# Redesigning a minibinder against adenylate cyclase

The target is adenylate cyclase from Leptolyngbyaceae, possibly a single domain of it.

Target sequence: MAVNWDLLKQLYLKSDRASQFHSLALNLTRVQTLTQNRMDGPIAKHLIRESQFFIEWTVPTLDLETEIDFATDLVDLQRLLGRWKLHWEEYWDNDQKRLAMIEALKPWCDRLQQYSQARSEDITVQAS

Starting minibinder: MLEFLKFSAEFLEKFMEFIEELEEEDDDDESLKNFLEAIFEFLMALYEELSEEGEDDSGPDFDDEDYEELIRLLKFEMELFEIFLRLKR

Modelled complex:
Amino acid sequence: MAVNWDLLKQLYLKSDRASQFHSLALNLTRVQTLTQNRMDGPIAKHLIRESQFFIEWTVPTLDLETEIDFATDLVDLQRLLGRWKLHWEEYWDNDQKRLAMIEALKPWCDRLQQYSQARSEDITVQAS
Amino acid sequence: MLEFLKFSAEFLEKFMEFIEELEEEDDDDESLKNFLEAIFEFLMALYEELSEEGEDDSGPDFDDEDYEELIRLLKFEMELFEIFLRLKR
């Protein structure tokens, strides 16, 4: 099944920042869930690839004067995801390394959810 | 491919020289230094992966999709550095 990455990029960039971070956090949370079943590797690999695209589309749009710490966090996350993708069988086909992905991703899921909530609250206050 | 690896190696050398110049400066922009170091470390990791595949045919056989993904990530990291250079001006 081919993914239309150009359409996905358009939809992603049209959404607000809070939605973008929520979509990324959701993908990472889904990867954590998929670690429970070794047979779900192809789905997890696809979600990691999609997450890497989200990061690639997000970081250039950040205000590097005011958001540079978060940009750094996203670059570090991209590095972690890239390491897993490039050595996929080593990480996914080893039960210990696969299940360790849950703890490796947890801080990132937490940060993205917190940042998404803060951005949504700012928009809601402004609209009211 | 060999041309892209040569370009990437030259880019990494200039990047390291730039980071060394920033470390010599006595300013408080530690967040900026951390950002540049994160980009550099990722660039080095990607370059090493790409170089290992070219030198060692006994290793894993990257399919075309994996190879294109490596190149795309390298280009992305190089673009991030160029964006930063525009901001520093």

All structures and outcomes here are computed, with each verdict resting on a predicted interface's score rather than on an experiment.

## Step 1: E41P

E41, on the binder's second helix, only grazes target R79. Changing it to proline is predicted to destabilize the complex, so the starting design remains the incumbent. The variant has no reliable pose to inspect. Proline lacks the amide hydrogen a helix needs, and it also removes an acid near an arginine; either could be responsible.

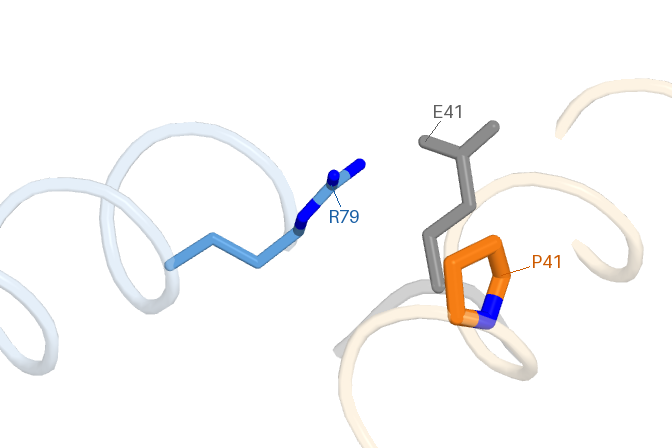
E41P beside target R79, with the old side chain in gray, the new one in orange and the target in blue. Here and below, any dashes link polar atoms that lie close in one sampled model; only those that persist from model to model count as bonds in the text.

## Step 2: E49V

Further along helix 2, binder E49 lies against target L86 and H87 and hydrogen-bonds to the histidine. Valine here is superior by the score, and the variant becomes the incumbent. V49 keeps only the L86 contact, while binder F76 picks up target Q78. A small hydrophobic group may suit the leucine well enough to outweigh the lost hydrogen bond.

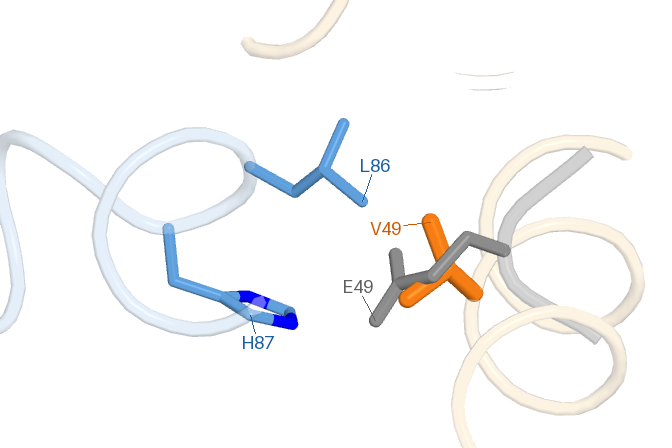
E49V with target L86 and H87.

## Step 3: R72Y

Binder R72, on helix 3, rests on target F53 and E56, close to the like charge of target R49. Tyrosine in its place is predicted to be very harmful, and the binder can no longer be placed with confidence. Pairing with the acidic E56 probably matters more than any repulsion from R49.

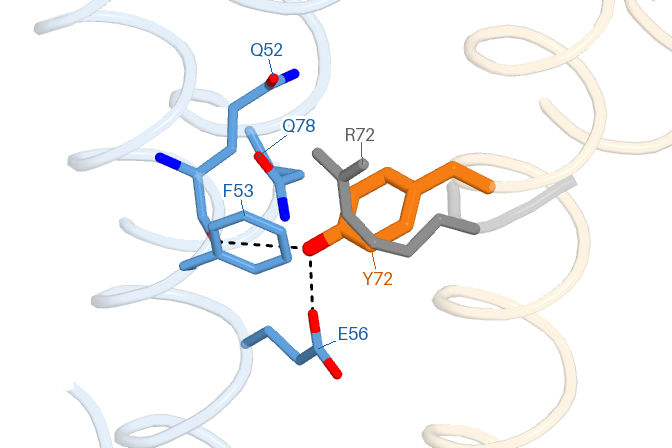
R72Y among target Q52, F53, E56 and Q78.

## Step 4: F35Y

This change adds a hydroxyl to binder F35, whose ring sits among target L64, I68, A71 and T72. The result is far inferior by the score, with no dependable pose. The likely difficulty is that this largely nonpolar pocket offers the hydroxyl neither room nor a good hydrogen-bond partner.

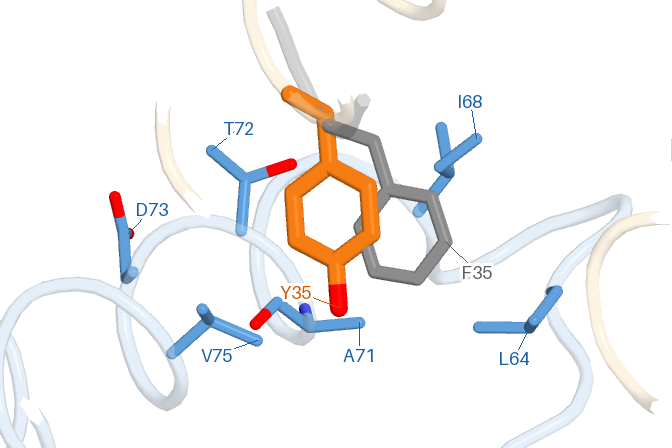
F35Y laid onto the earlier design's pose, with target L64, I68, A71, T72, D73 and V75.

## Step 5: F76L

Binder F76 reaches from helix 3 to target I55, E56, V59 and Q78. Swapping it for leucine is predicted to destabilize the complex severely, and the docking becomes uncertain. Hydrophobicity alone seems insufficient: leucine presumably cannot cover the surface that a broad aromatic ring does.

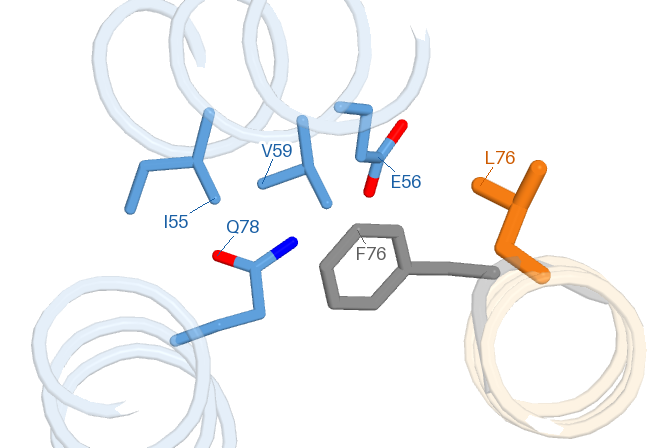
F76L superimposed on the earlier design's pose, beside target I55, E56, V59 and Q78.

## Step 6: I39L

Binder I39, on helix 2, makes glancing contact with target V75, and leucine simply moves its branch point. By the score the variant is far inferior, and no convincing pose emerges. So light a contact does not explain the loss, though isoleucine's shape may matter for packing within the binder.

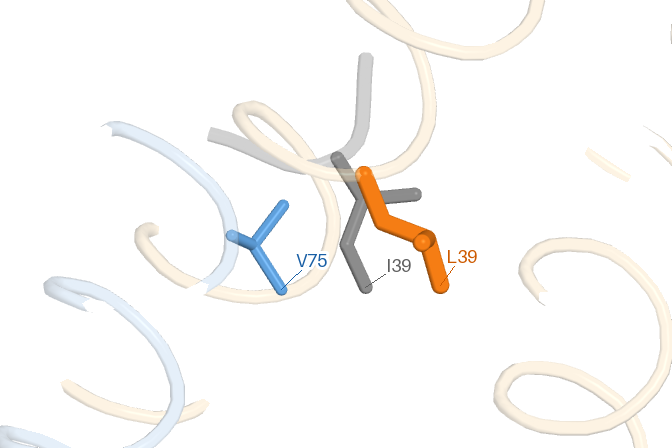
I39L next to target V75.

## Step 7: F42P

Proline replaces binder F42, which lies across target Q78 and R79. The change is predicted to be harmful. P42 retains only R79, and binder V49 loses target L86, although binder D66 gains that leucine and binder L80 and I83 reach target P60. These additions apparently cannot make up for the missing ring and the probable strain in helix 2.

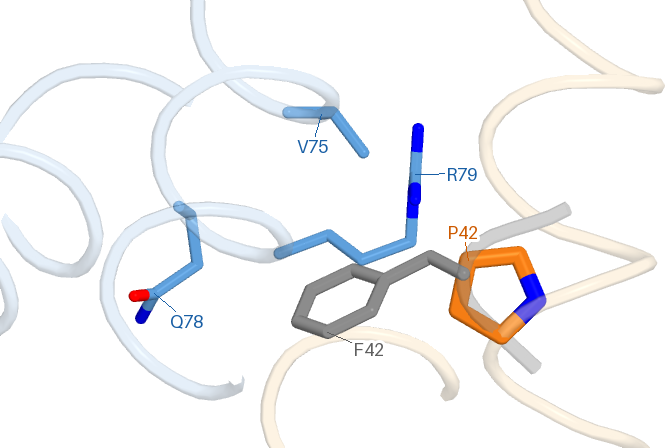
F42P with target V75, Q78 and R79.

## Step 8: E41Y

In the incumbent, binder E41 leans on target R79 and forms a salt bridge with it. Tyrosine at this position is predicted to destabilize the complex greatly, leaving no trustworthy pose. Tyrosine and proline both remove the negative charge, which suggests that an acid is what suits this spot beside R79.

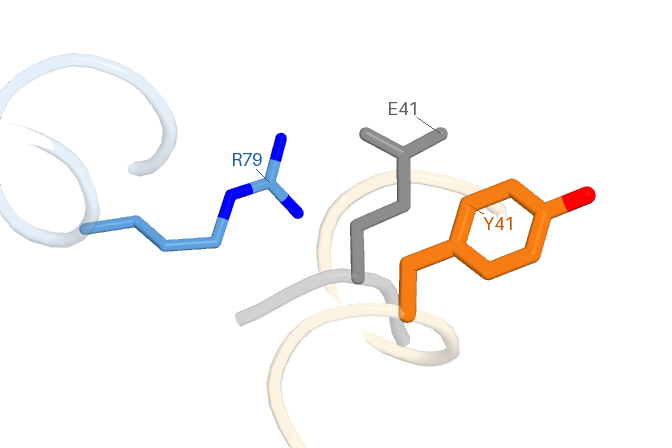
E41Y beside target R79.

## Step 9: F42W

Binder F42, against target Q78 and R79, is now enlarged to tryptophan. The variant is inferior by the score, even though W42 keeps both contacts and adds target G82. The contacts alone do not account for this. Since proline also loses, phenylalanine may simply be the closest fit of the three.

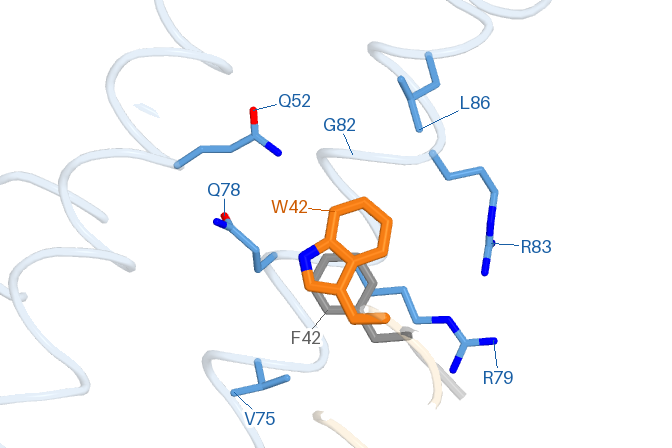
F42W with nearby target residues, including V75, Q78, R79 and G82.

## Step 10: L32A/F35Y/F62L/L73Y

Four binder residues change together. L32 brushes target I68, F35 occupies the target's L64, I68, A71 and T72 pocket, the loop residue F62 meets target L86, and L73 meets target Q78. The combination is predicted to be very harmful and gives no credible pose. F35Y was damaging alone and could be enough to explain this, so the other three cannot be judged.

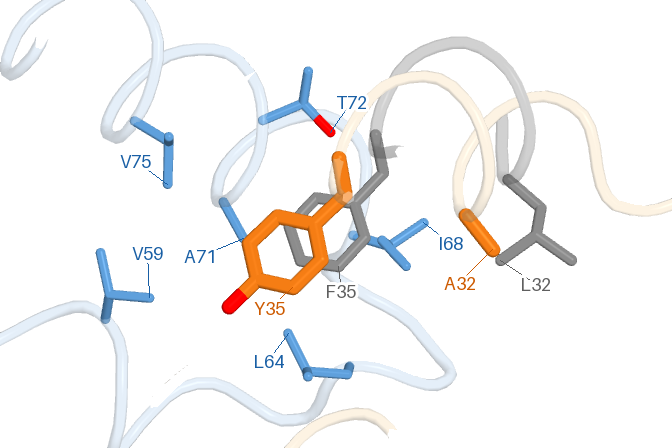
F35Y and L32A with target V59, L64, I68, A71, T72 and V75.

## Step 11: S31L

Binder S31, early in helix 2, hydrogen-bonds to target D69. With leucine there, the design is far inferior by the score and its placement is unresolved. A plausible reason is that a small hydrogen-bond donor gives way to a bulky, greasy group right beside a carboxylate.

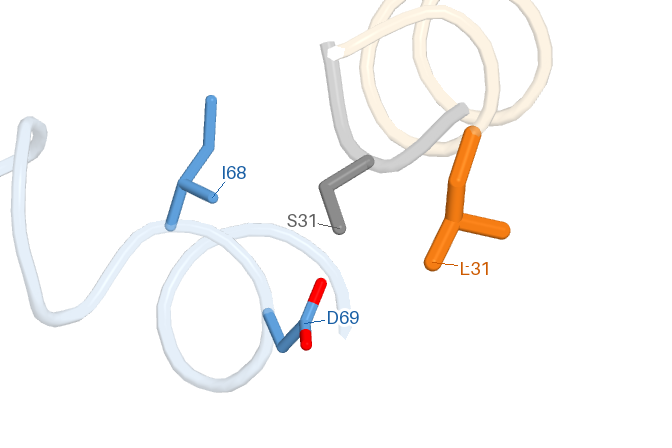
S31L laid onto the earlier design's pose, near target I68 and D69.

## Step 12: M16E/L74T/F76W/I83Q

Binder M16 and L74 have no persistent contact with the target, whereas F76 covers target I55, E56, V59 and Q78, and I83 touches target L64. Together the four changes are predicted to stabilize the complex, and all pass into the new incumbent.

W76 keeps the phenylalanine's partners and adds a hydrogen bond to the backbone of target E56. Binder Q83 bonds to the backbone of target P60, while V49 slips off target L86. Both new side chains can donate to carbonyl oxygens, which the old ones could not. That is an attractive explanation, but no single change is isolated.

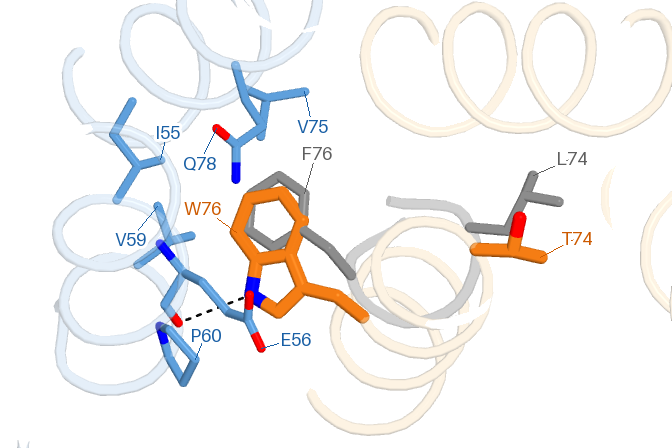
F76W and L74T with target I55, E56, V59, P60, V75 and Q78.

## Step 13: E69W

Binder E69, on helix 3, forms a salt bridge with target K85. Putting tryptophan there is predicted to be strongly harmful. W69 lies against target Q52 and G82 instead. Further away, binder F35 trades target L64 for V75, and binder F84 gains target I68. Losing the charge pair is the likely cost, perhaps compounded by the disturbance around F35.

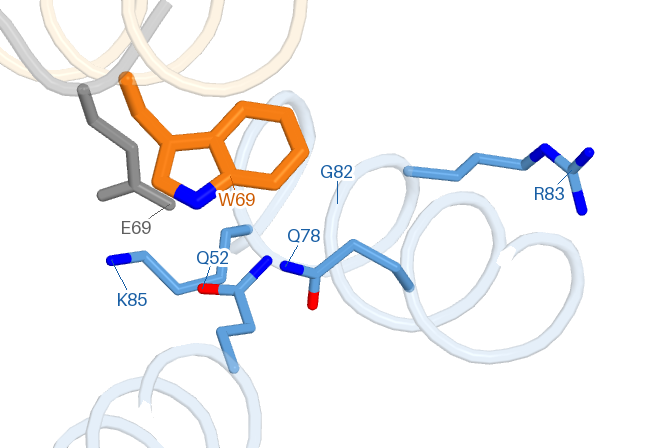
E69W among target Q52, Q78, G82, R83 and K85.

## Step 14: F62V

Binder F62, in the loop before helix 3, rests on target L86. Trimming it to valine is predicted to be harmless but brings no clear gain, so the incumbent keeps phenylalanine. V62 still reaches L86, and binder V49 regains that contact as binder L70 loses it. This patch seems able to accept different arrangements of hydrophobic neighbors.

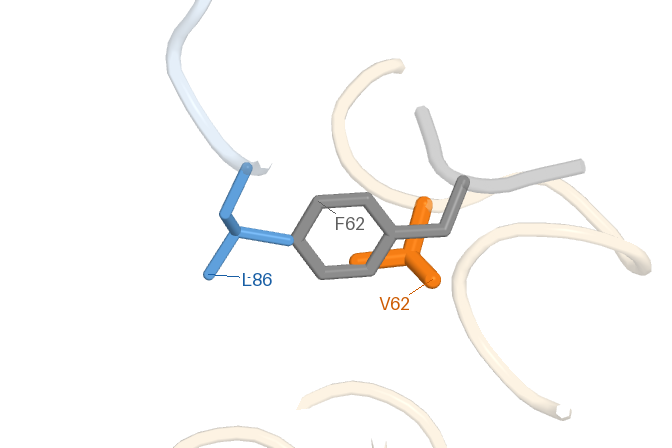
F62V beside target L86.

## Step 15: E69G

Glycine removes the side chain of binder E69, the partner of target K85. The variant is far inferior by the score and has no well-defined pose. Glycine may loosen the helix, but with both a huge and a minimal replacement faring badly, the lost salt bridge is the simplest shared cause.

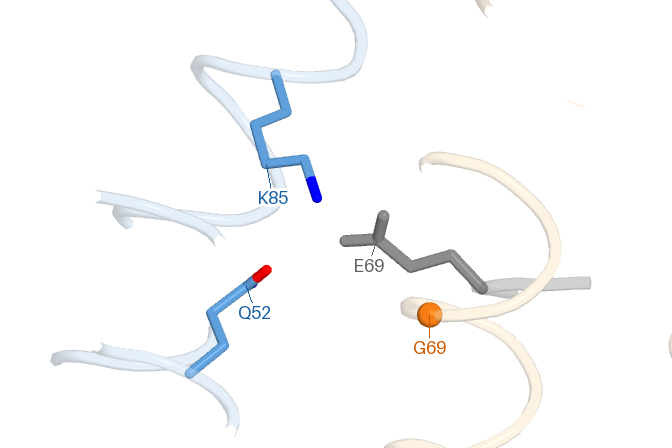
E69G with target Q52 and K85.

## Step 16: E41Y/F62L/W76F/Q83A

Binder E41 pairs with target R79, and F62 contacts target L86. Binder W76 covers target I55, E56, V59 and Q78 and bonds to the E56 backbone, while Q83 bonds to the backbone of target P60. Changing all four is predicted to destabilize the complex severely, and no reliable pose remains. The replacements cannot make that salt bridge or either hydrogen bond. However, E41Y was already very costly alone, so this does not establish what W76 or Q83 is worth.

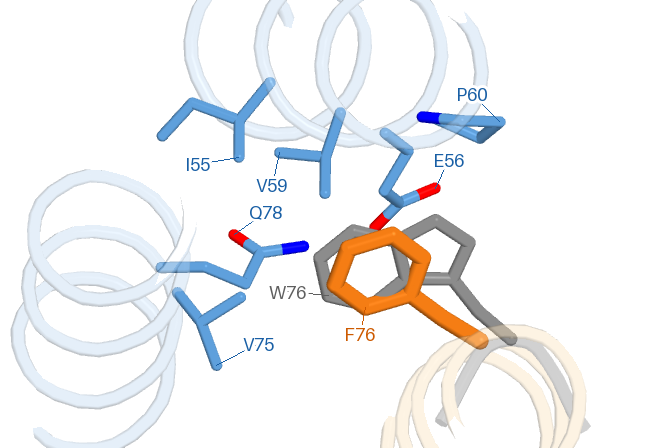
W76F with target I55, E56, V59, P60, V75 and Q78.

## Step 17: E77L

Binder E77, on helix 3, just skims target V75. Leucine here is predicted to be helpful and is carried into the incumbent. L77 touches V75 no more firmly, and the one new contact is a distant one, between binder D66 and target L86, so the contacts explain little. Removing a charge from the edge of a hydrophobic patch may help, as may leucine's liking for helices.

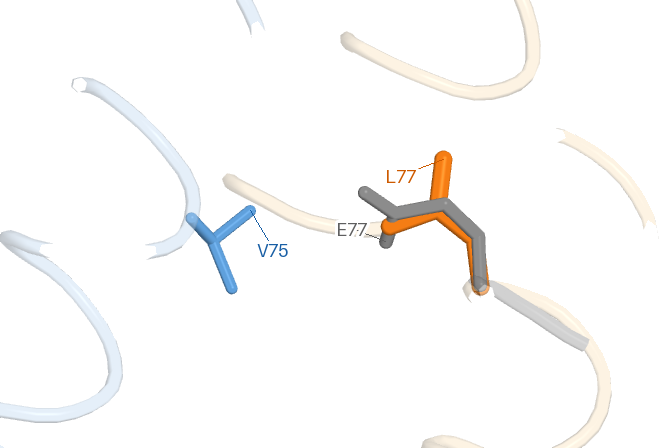
E77L next to target V75.

## Step 18: L80D

Aspartate replaces binder L80, which sits against target V59 and P60. The result is far inferior by the score, and the incumbent stands. D80 finds no lasting partner and the pose shifts: binder F35 gains target V59 but loses its backbone hydrogen bond to target T72, and binder F62 and D66 both leave target L86. The cost of burying a carboxylate against nonpolar side chains probably drives the rearrangement.

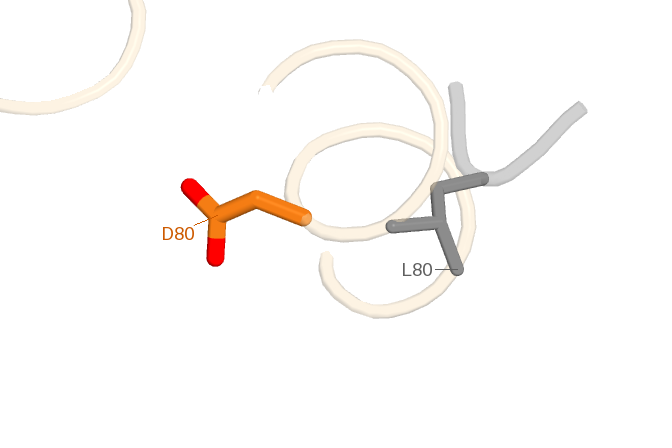
L80D with the old binder laid onto the new pose and no target residue near enough to draw.

## The final design and what the target wants

The best design is the incumbent from step 17, carrying M16E/E49V/L74T/F76W/E77L/I83Q. It is far superior to the start by the score, and its interface is predicted with confidence.

Final sequence: MLEFLKFSAEFLEKFEEFIEELEEEDDDDESLKNFLEAIFEFLMALYEVLSEEGEDDSGPDFDDEDYEELIRLTKWLMELFEQFLRLKR

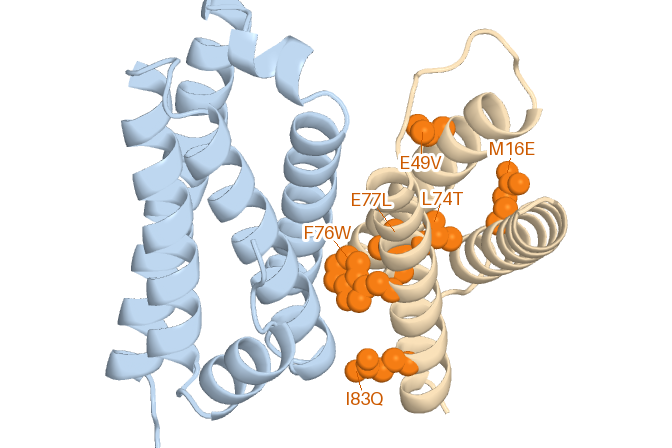
The whole final complex, with the target in pale blue, the binder in pale orange and side chains that differ from the start as orange spheres.

The predictions favor a closely fitted hydrophobic face on binder helices 2 and 3. It has F35 in the target's L64, I68, A71 and T72 pocket, I39 by target V75, F42 across target Q78 and R79, and L80 on target V59 and P60. Binder position 76 calls for a large aromatic. Tryptophan there and glutamine at 83 add hydrogen bonds to the target backbone, though their benefit appears only within a group of changes.

Around that face, the predictions favor matched polar partners: binder S31 with target D69, binder E41 near target R79, binder E69 with target K85, and binder R72 with target E56. Nonpolar residues do better than glutamate at binder positions 49 and 77, and position 62 accepts valine about as well as phenylalanine. The changes to avoid are proline in helix 2, an acid at 80, a hydroxyl on the ring at 35, and trading those polar partners for hydrophobic bulk. Even swaps as mild as I39L and F76L are predicted to cost a great deal on this surface.